The binder covers a largely helical surface of the bacterial ribonuclease VapC, where hydrophobic side chains lie among polar and charged ones, with loops alongside. It is a helical minibinder of 85 residues. All structures and outcomes here were computed rather than measured, and may not reflect real binding.

Target sequence: MAAQRRSGFGGQVSSYVPDTNVWLALTVAVHGKHLACRDWIQSIGDTDSIAFCRATRQSLLRLLTTAAVLKPYDLPPLSNEQAWATYDLFTSDSRISLAEEPAEIDQDWRIRSSRPDPSPKLWMDSYLAAFAKATAATFVTTDQAFRQWADLEVAIID

Starting binder: SKNLTAAEQLDVDTKILISHAKKGEYEDAKMTAMWISIILASKYSGEAIQEVYEALKKLVAAPIKKTAEEFIKALQEFLERAAKQ

Predicted starting complex, target first:
């Protein structure tokens, strides 16, 4: 049986930006969405790209070293060295790399985030939406709220 | 709960890894070995898993029969030591 990988439409390289919740699910074997996230990332073609940005990398490292985050999974927090080792293991996959912030995303981020009410979660969500839009990437998340961005290509892992 | 424990997932992944290696599916073996290593890195110190990590580096660099078998050997030796405590 030949393993066949599909790059995007007509042989184009596809790009993906996973949310921190996808990276966390991939890291924590007992996470309820661990296997769904693994199925997704293993379906991606060898020539496609999967990006951390500095925001999602920092967020993952912080979450993995936070006792309250890992306690529901019966795990102690990772040390900072263990969190870095986890990141390095992800980037040992040649499809996964750190993407630099695109020029001129501040305007889009401000538009997506500038609401009349306090919304602390929106700061990161709107930033990642702007990042994915500017890089023409599919945003990958376990969070249904991203359906609100009609102009964004979103893959929801449920 | 529907979730597997880390130990259960490690057992499942080890069986999947061995199956891929027997079928000559070394790119899939590499991917499975990466998942196993992530589980181990979240549970054990870098010193404790050093030999597994070194074998992973070789498998990543060259996903072939020899490196897959060396990773499986290193993994099984680690798991035996961890079970003895």
């Amino acid at each position: 049986m030949a393993a066949q990988r599909r790059s995007g439409f007509g042989g184009q390289v596809s790009s993906y930006v996973p949310d921190t919740n996808v990276w966390l699910a991939l890291t924590v074997a007992v996470h309820g969405k661990h296997l769904a996230c693994r199925d997704w990332i293993q379906s991606i073609g060898d020539t496609d790209s999967i990006a951390f940005c500095r925001a999602t990398r920092q967020s993952l490292l912080r979450l993995l070293t936070t006792a309250a985050v890992l306690k529901p999974y019966d795990l102690p927090p990772l040390s900072n060295e263990q969190a870095w080792a986890t990141y390095d293991l992800f980037t040992s996959d040649s499809r996964i790399s750190l993407a630099e912030e695109p020029a001129e995303i501040d305007q889009d981020w401000r538009i997506r985030s500038s609401r009349p009410d306090p919304s602390p979660k929106l700061w990161m969500d709107s930033y990642l939406a702007a990042f994915a839009k500017a890089t023409a990437a599919t945003f990958v998340t376990t969070d249904q709220a991203f359906r609100q961005w009609a102009d964004l290509e979103v893959a929801i892992i449920d | 709960s529907k979730n597997l424990t880390a130990a259960e997932q490690l057992d499942v992944d080890t069986k999947i890894l061995i199956s891929h290696a027997k079928k000559g599916e070394y790119e899939d073996a590499k991917m499975t070995a990466m998942w196993i290593s992530i589980i181990l890195a979240s549970k054990y110190s870098g010193e404790a898993i050093q030999e597994v990590y070194e074998a992973l580096k070789k498998l990543v660099a060259a996903p072939i029969k020899k490196t897959a078998e060396e990773f499986i050997k290193a993994l099984q030796e680690f798991l035996e030591r961890a079970a003895k405590q």

At the start, the binder's helix 2 set W35 against target L26, R38, I41 and F90, and I38 against target T27, L89 and F90. In helix 1, binder D13 formed a salt bridge with target R38. Each trial was made from, and compared with, the best design so far, called the template. Mutations always refer to the binder.

## Trial 1: N3M/D13E

With N3M/D13E, the complex was predicted to be less stable, and the template was kept. Binder loop residue N3 had only grazed target H31 and G32, whereas D13 had supplied the salt bridge. The longer glutamate may have fitted that pairing poorly, but the variant could not be placed reliably, so the cause remained uncertain.

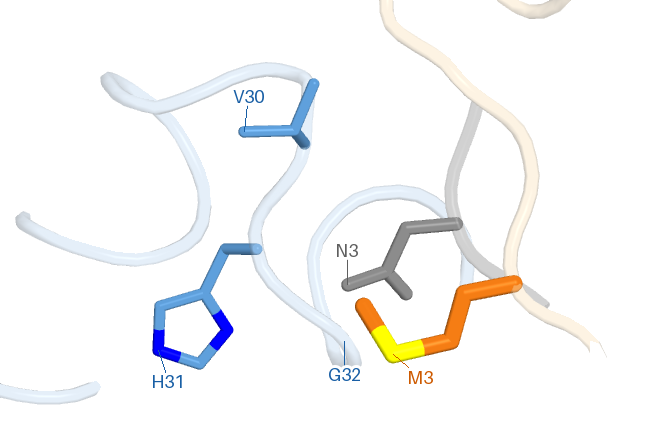
N3M near target V30, H31 and G32, with the old side chain gray, the new one orange and target residues blue. Dashes in these pictures mark polar contacts in a single prediction; the text goes by what most predictions agree on, which may be fewer bonds.

## Trial 2: L56F

The L56F variant had far stronger predicted binding and became the template. In helix 3, leucine had scarcely reached target L89, while phenylalanine packed against both L89 and S92. The larger ring probably filled space beside the hydrophobic L89. Elsewhere, binder W35 gained a hydrogen bond to target Q42, and binder S42 settled against target L78.

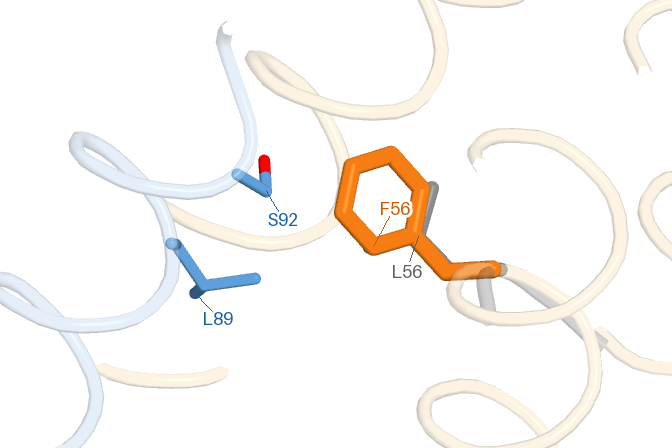
L56F with target L89 and S92.

## Trial 3: W35F

Following W35F, the target was expected to be bound less well, so tryptophan stayed. Phenylalanine still met target L26 and R38, but lost the packing with I41 and the hydrogen bond to Q42. Aromatic character alone seemed insufficient without tryptophan's reach and ring NH, even though binder M34 gained contact with target F90.

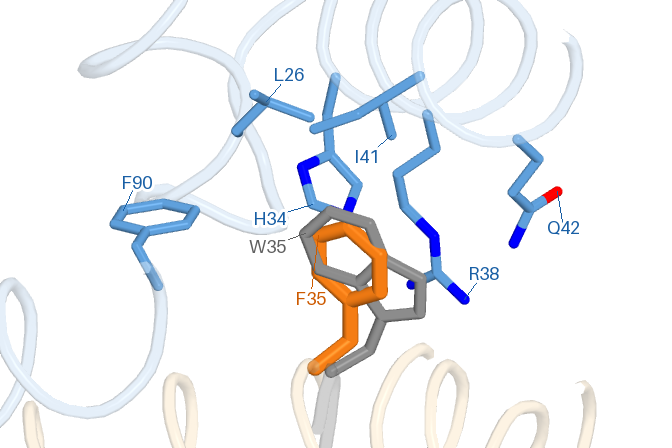
W35F with target L26, R38, I41 and Q42.

## Trial 4: S37K/S42E

Once the binder acquired S37K/S42E, the modelled complex was far less stable, and both mutations were dropped. In helix 2, K37 lost serine's contact with target L89, while E42 shifted from target L78 to V28 and L75. Binder I38, Y44 and Y53 also lost contacts with target F90, Q82 and L89, respectively. Placing charges beside hydrophobic side chains was plausibly costly, though neither mutation could be blamed alone.

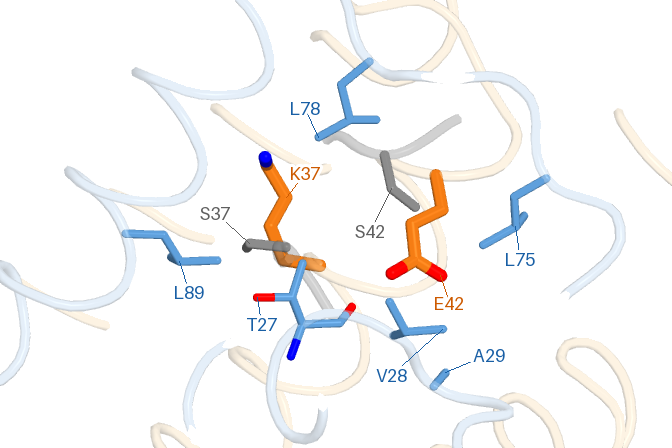
S37K and S42E with target V28, L75, L78 and L89.

## Trial 5: A41V/Y53R

For A41V/Y53R, computed binding was stronger, and the pair entered the template. Binder A41 in helix 2 had only brushed the target. Valine packed against target Q82, A85 and L89, and its backbone hydrogen-bonded to Q82. In helix 3, R53 gave up tyrosine's packing on target L89 and merely skimmed A85, while binder S42 loosened from target L78. The contacts suggested that valine's added bulk drove the gain, but it was not tested alone.

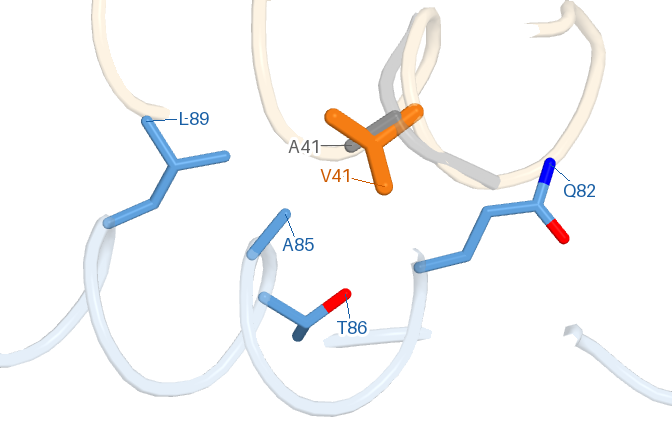
A41V with target Q82, A85, T86 and L89.

## Trial 6: Q9N/F56L

After Q9N/F56L, the target was predicted to be bound far worse, and the template stood. In helix 1, N9 stayed against target A29 and added a hydrogen bond to its backbone. Binder L56, however, lost the ring's packing on target L89 and S92, and binder M34 also left L89. Read alongside trial 2, this pointed to removal of the ring as the likelier cause.

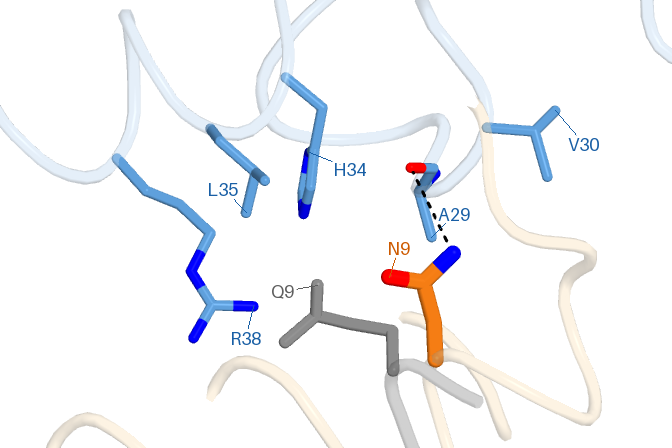
Q9N with target A29, V30 and H34.

## Trial 7: S19E/R53M

With S19E/R53M, the complex was expected to be about as stable as before, and neither mutation was kept. Position 19 in helix 1 made no lasting target contact with either side chain. Binder M53 reached target L89, a reasonable hydrophobic match that brought the pair no evident benefit.

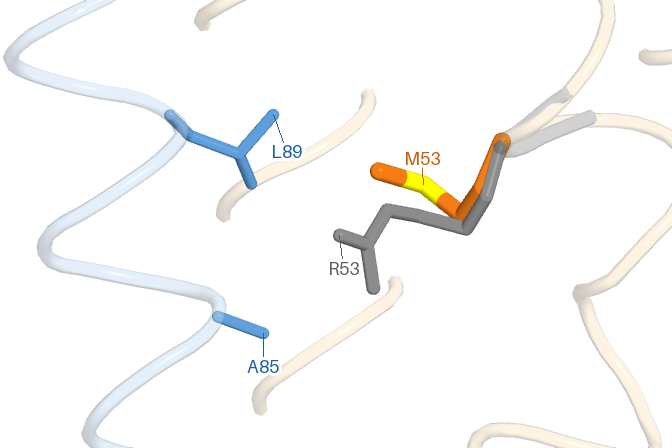
R53M with target A85 and L89.

## Trial 8: Q9I/S37M

The Q9I/S37M variant was on par with the template in predicted binding and did not replace it. Binder I9 added target V30 to the existing contact with A29, while binder M37 lay against target L89, as serine had. Extra hydrophobic surface at these sites apparently offered little net gain.

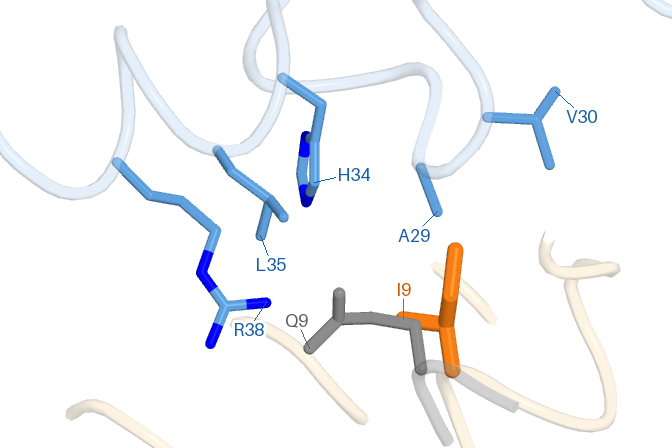
Q9I with target A29, V30 and H34.

## Trial 9: S37M/F56Y

Following S37M/F56Y, the target was bound about equally well in the model, leaving the template unchanged. Binder M37 again met target L89. Binder Y56 kept a ring on that leucine and hydrogen-bonded to target S92, where phenylalanine had simply packed. The shared ring seemed to matter more than the hydroxyl.

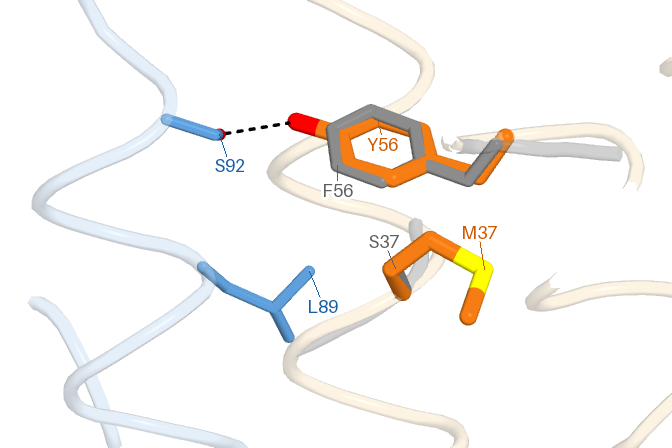
F56Y and S37M with target L89 and S92.

## Trial 10: S42L

Introducing S42L left the computed stability about the same, and it was not carried forward. Serine had made only glancing contact with target L78, whereas leucine rested against T27, V28 and L78. This patch accepted a nonpolar side chain, but the contacts did not explain why fuller packing brought no advantage.

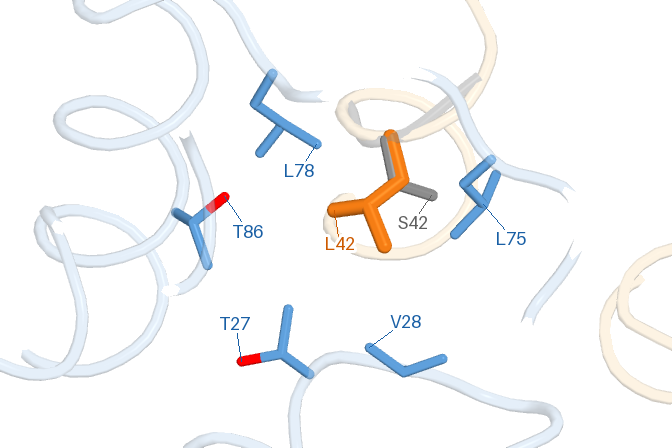
S42L with target T27, V28, L75 and L78.

## Trial 11: W35Y/V41A

The W35Y/V41A variant had far weaker predicted binding and was set aside. Like phenylalanine, binder Y35 retained target L26 and R38 but lost I41 and the hydrogen bond to Q42, despite its hydroxyl. Binder A41 lost valine's close packing and the backbone hydrogen bond to target Q82. Both losses of bulk probably contributed.

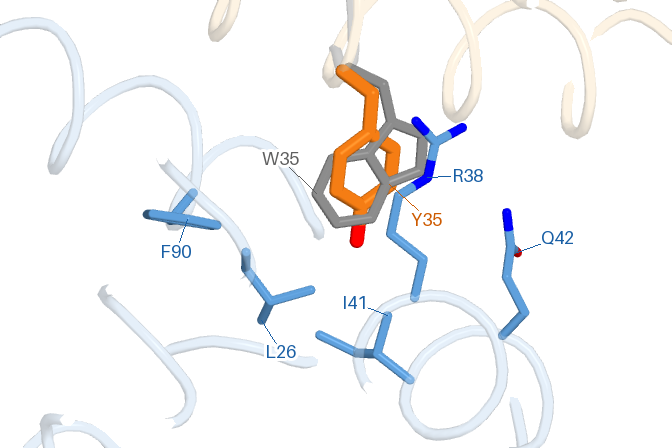
W35Y with target L26, R38, I41 and Q42.

## Trial 12: A6T/S37L

After A6T/S37L, the target was expected to be bound about as well as by the template, which was retained. In helix 1, A6 had grazed target A29 and V30, and threonine grazed only V30. Binder L37 maintained contact with target L89, but binder V41 and V60 lost their packing on target L89 and S92, respectively. The larger residue at 37 may have merely redistributed the packing.

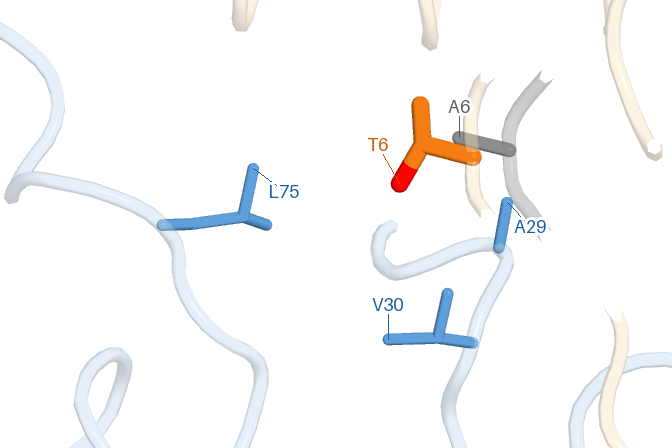
A6T with target A29, V30 and L75.

## Trial 13: L4D/M34F

With L4D/M34F, the modelled complex was far less stable, and the pair was discarded. In the binder's loop, D4 lost leucine's light touch on target A29 and V30. In helix 2, F34 added target F90 to methionine's contact with L89, and binder W35 gained target H34. Yet binder F56 and V60 both came away from target S92. The new ring may have displaced helix 3, although a penalty from aspartate could not be excluded.

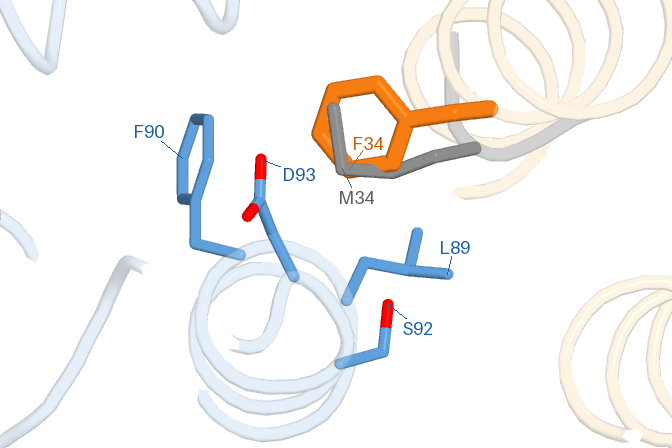
M34F with target L89, F90, S92 and D93.

## Trial 14: W35V/S45Q

For W35V/S45Q, computed binding was far weaker, and the template held. Binder V35 hardly reached target L26, H34 and R38, and loop residue Q45 lost serine's faint contact with target Q82. Binder Q9 and M31 found new contacts, but V41 lost target A85 and binder Y44 lost its backbone hydrogen bond to target Q82. Removing the large ring probably shifted how the binder sat.

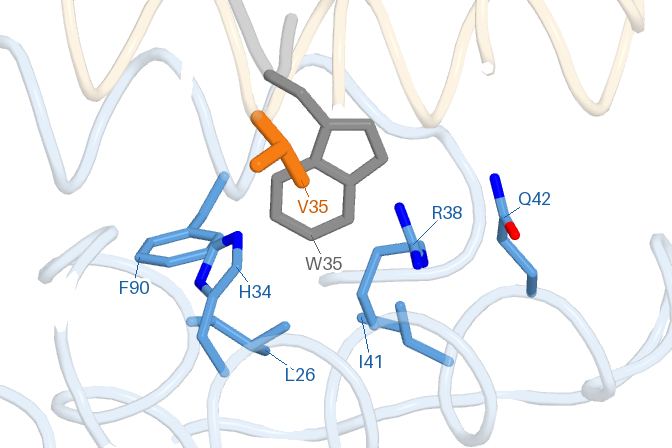
W35V with target L26, H34, R38, I41 and Q42.

## Trial 15: R53M

Following R53M alone, the target was predicted to be bound about as well as before, so arginine remained. Methionine again exchanged a marginal contact with target A85 for packing on L89. As in trial 7, this contact appeared to contribute little.

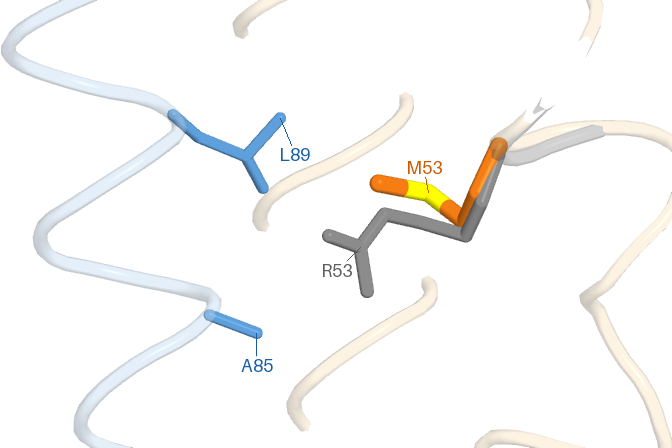
R53M beside target A85 and L89.

## Trial 16: W35I/S42V

When the binder acquired W35I/S42V, the predicted complex was far less stable, and the variant was rejected. Of tryptophan's partners, isoleucine retained only target L26, while binder V42 packed against target L75 and L78. As in trial 14, binder V41 lost target A85 and binder Y44 lost its bond to target Q82. The repeated pattern implicated the missing tryptophan.

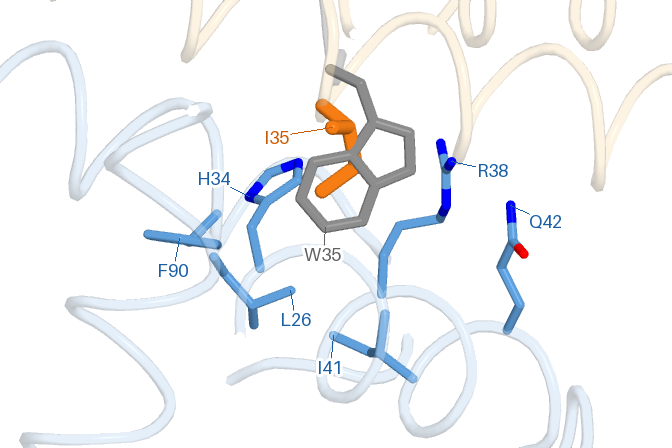
W35I with target L26, R38, I41 and Q42.

## Trial 17: S42V/G46L

The S42V/G46L variant showed stronger predicted binding and became the template. Binder V42 again engaged target L75 and L78, now with W35 in place. In helix 3, G46 had made no persistent contact, whereas leucine lay against target E81, Q82 and A85, presumably using their nonpolar portions. Either mutation or both could have supplied the gain.

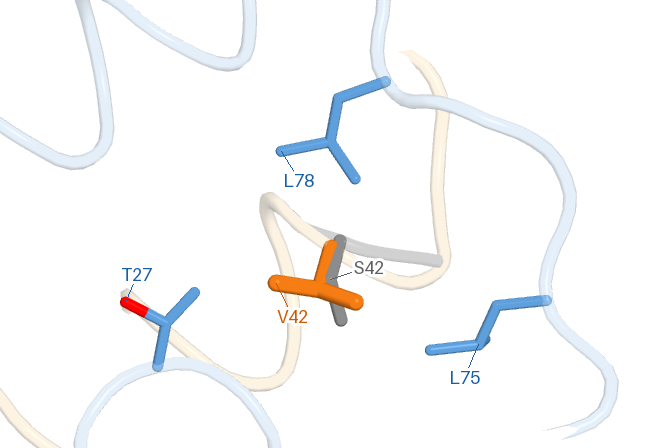
S42V with target T27, L75 and L78.

## The resulting design

The best design overall carried A41V/S42V/G46L/Y53R/L56F and was predicted to bind far better than the start, with a confidently modelled interface.

Final binder: SKNLTAAEQLDVDTKILISHAKKGEYEDAKMTAMWISIILVVKYSLEAIQEVREAFKKLVAAPIKKTAEEFIKALQEFLERAAKQ

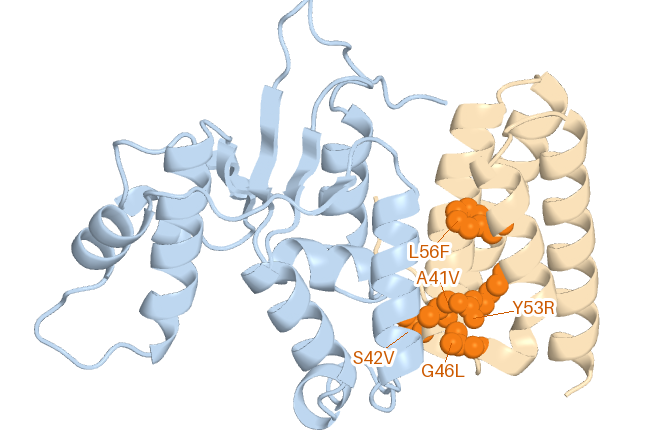
The final complex, with the target pale blue, the binder pale orange and side chains that differ from the start as orange spheres.

The predictions favored tryptophan at binder position 35, spanning target L26, R38 and I41 and hydrogen-bonding to Q42. They also favored an aromatic ring at binder position 56, against target L89 and S92. Paired mutations supported valine at binder positions 41 and 42 and leucine at 46, together covering target L75, L78, Q82 and A85. The best design also retained binder I38 on target L89 and F90, the salt bridge from binder D13 to target R38, and the backbone hydrogen bond from binder Y44 to target Q82.

Binder position 53 accepted arginine or methionine, and 37 accepted serine, methionine or leucine. The predictions argued against smaller side chains at 35 and leucine at 56. Less certainly, because these came paired with other mutations, they disfavored alanine at 41, charges at 37 and 42, and the combinations N3M/D13E and L4D/M34F.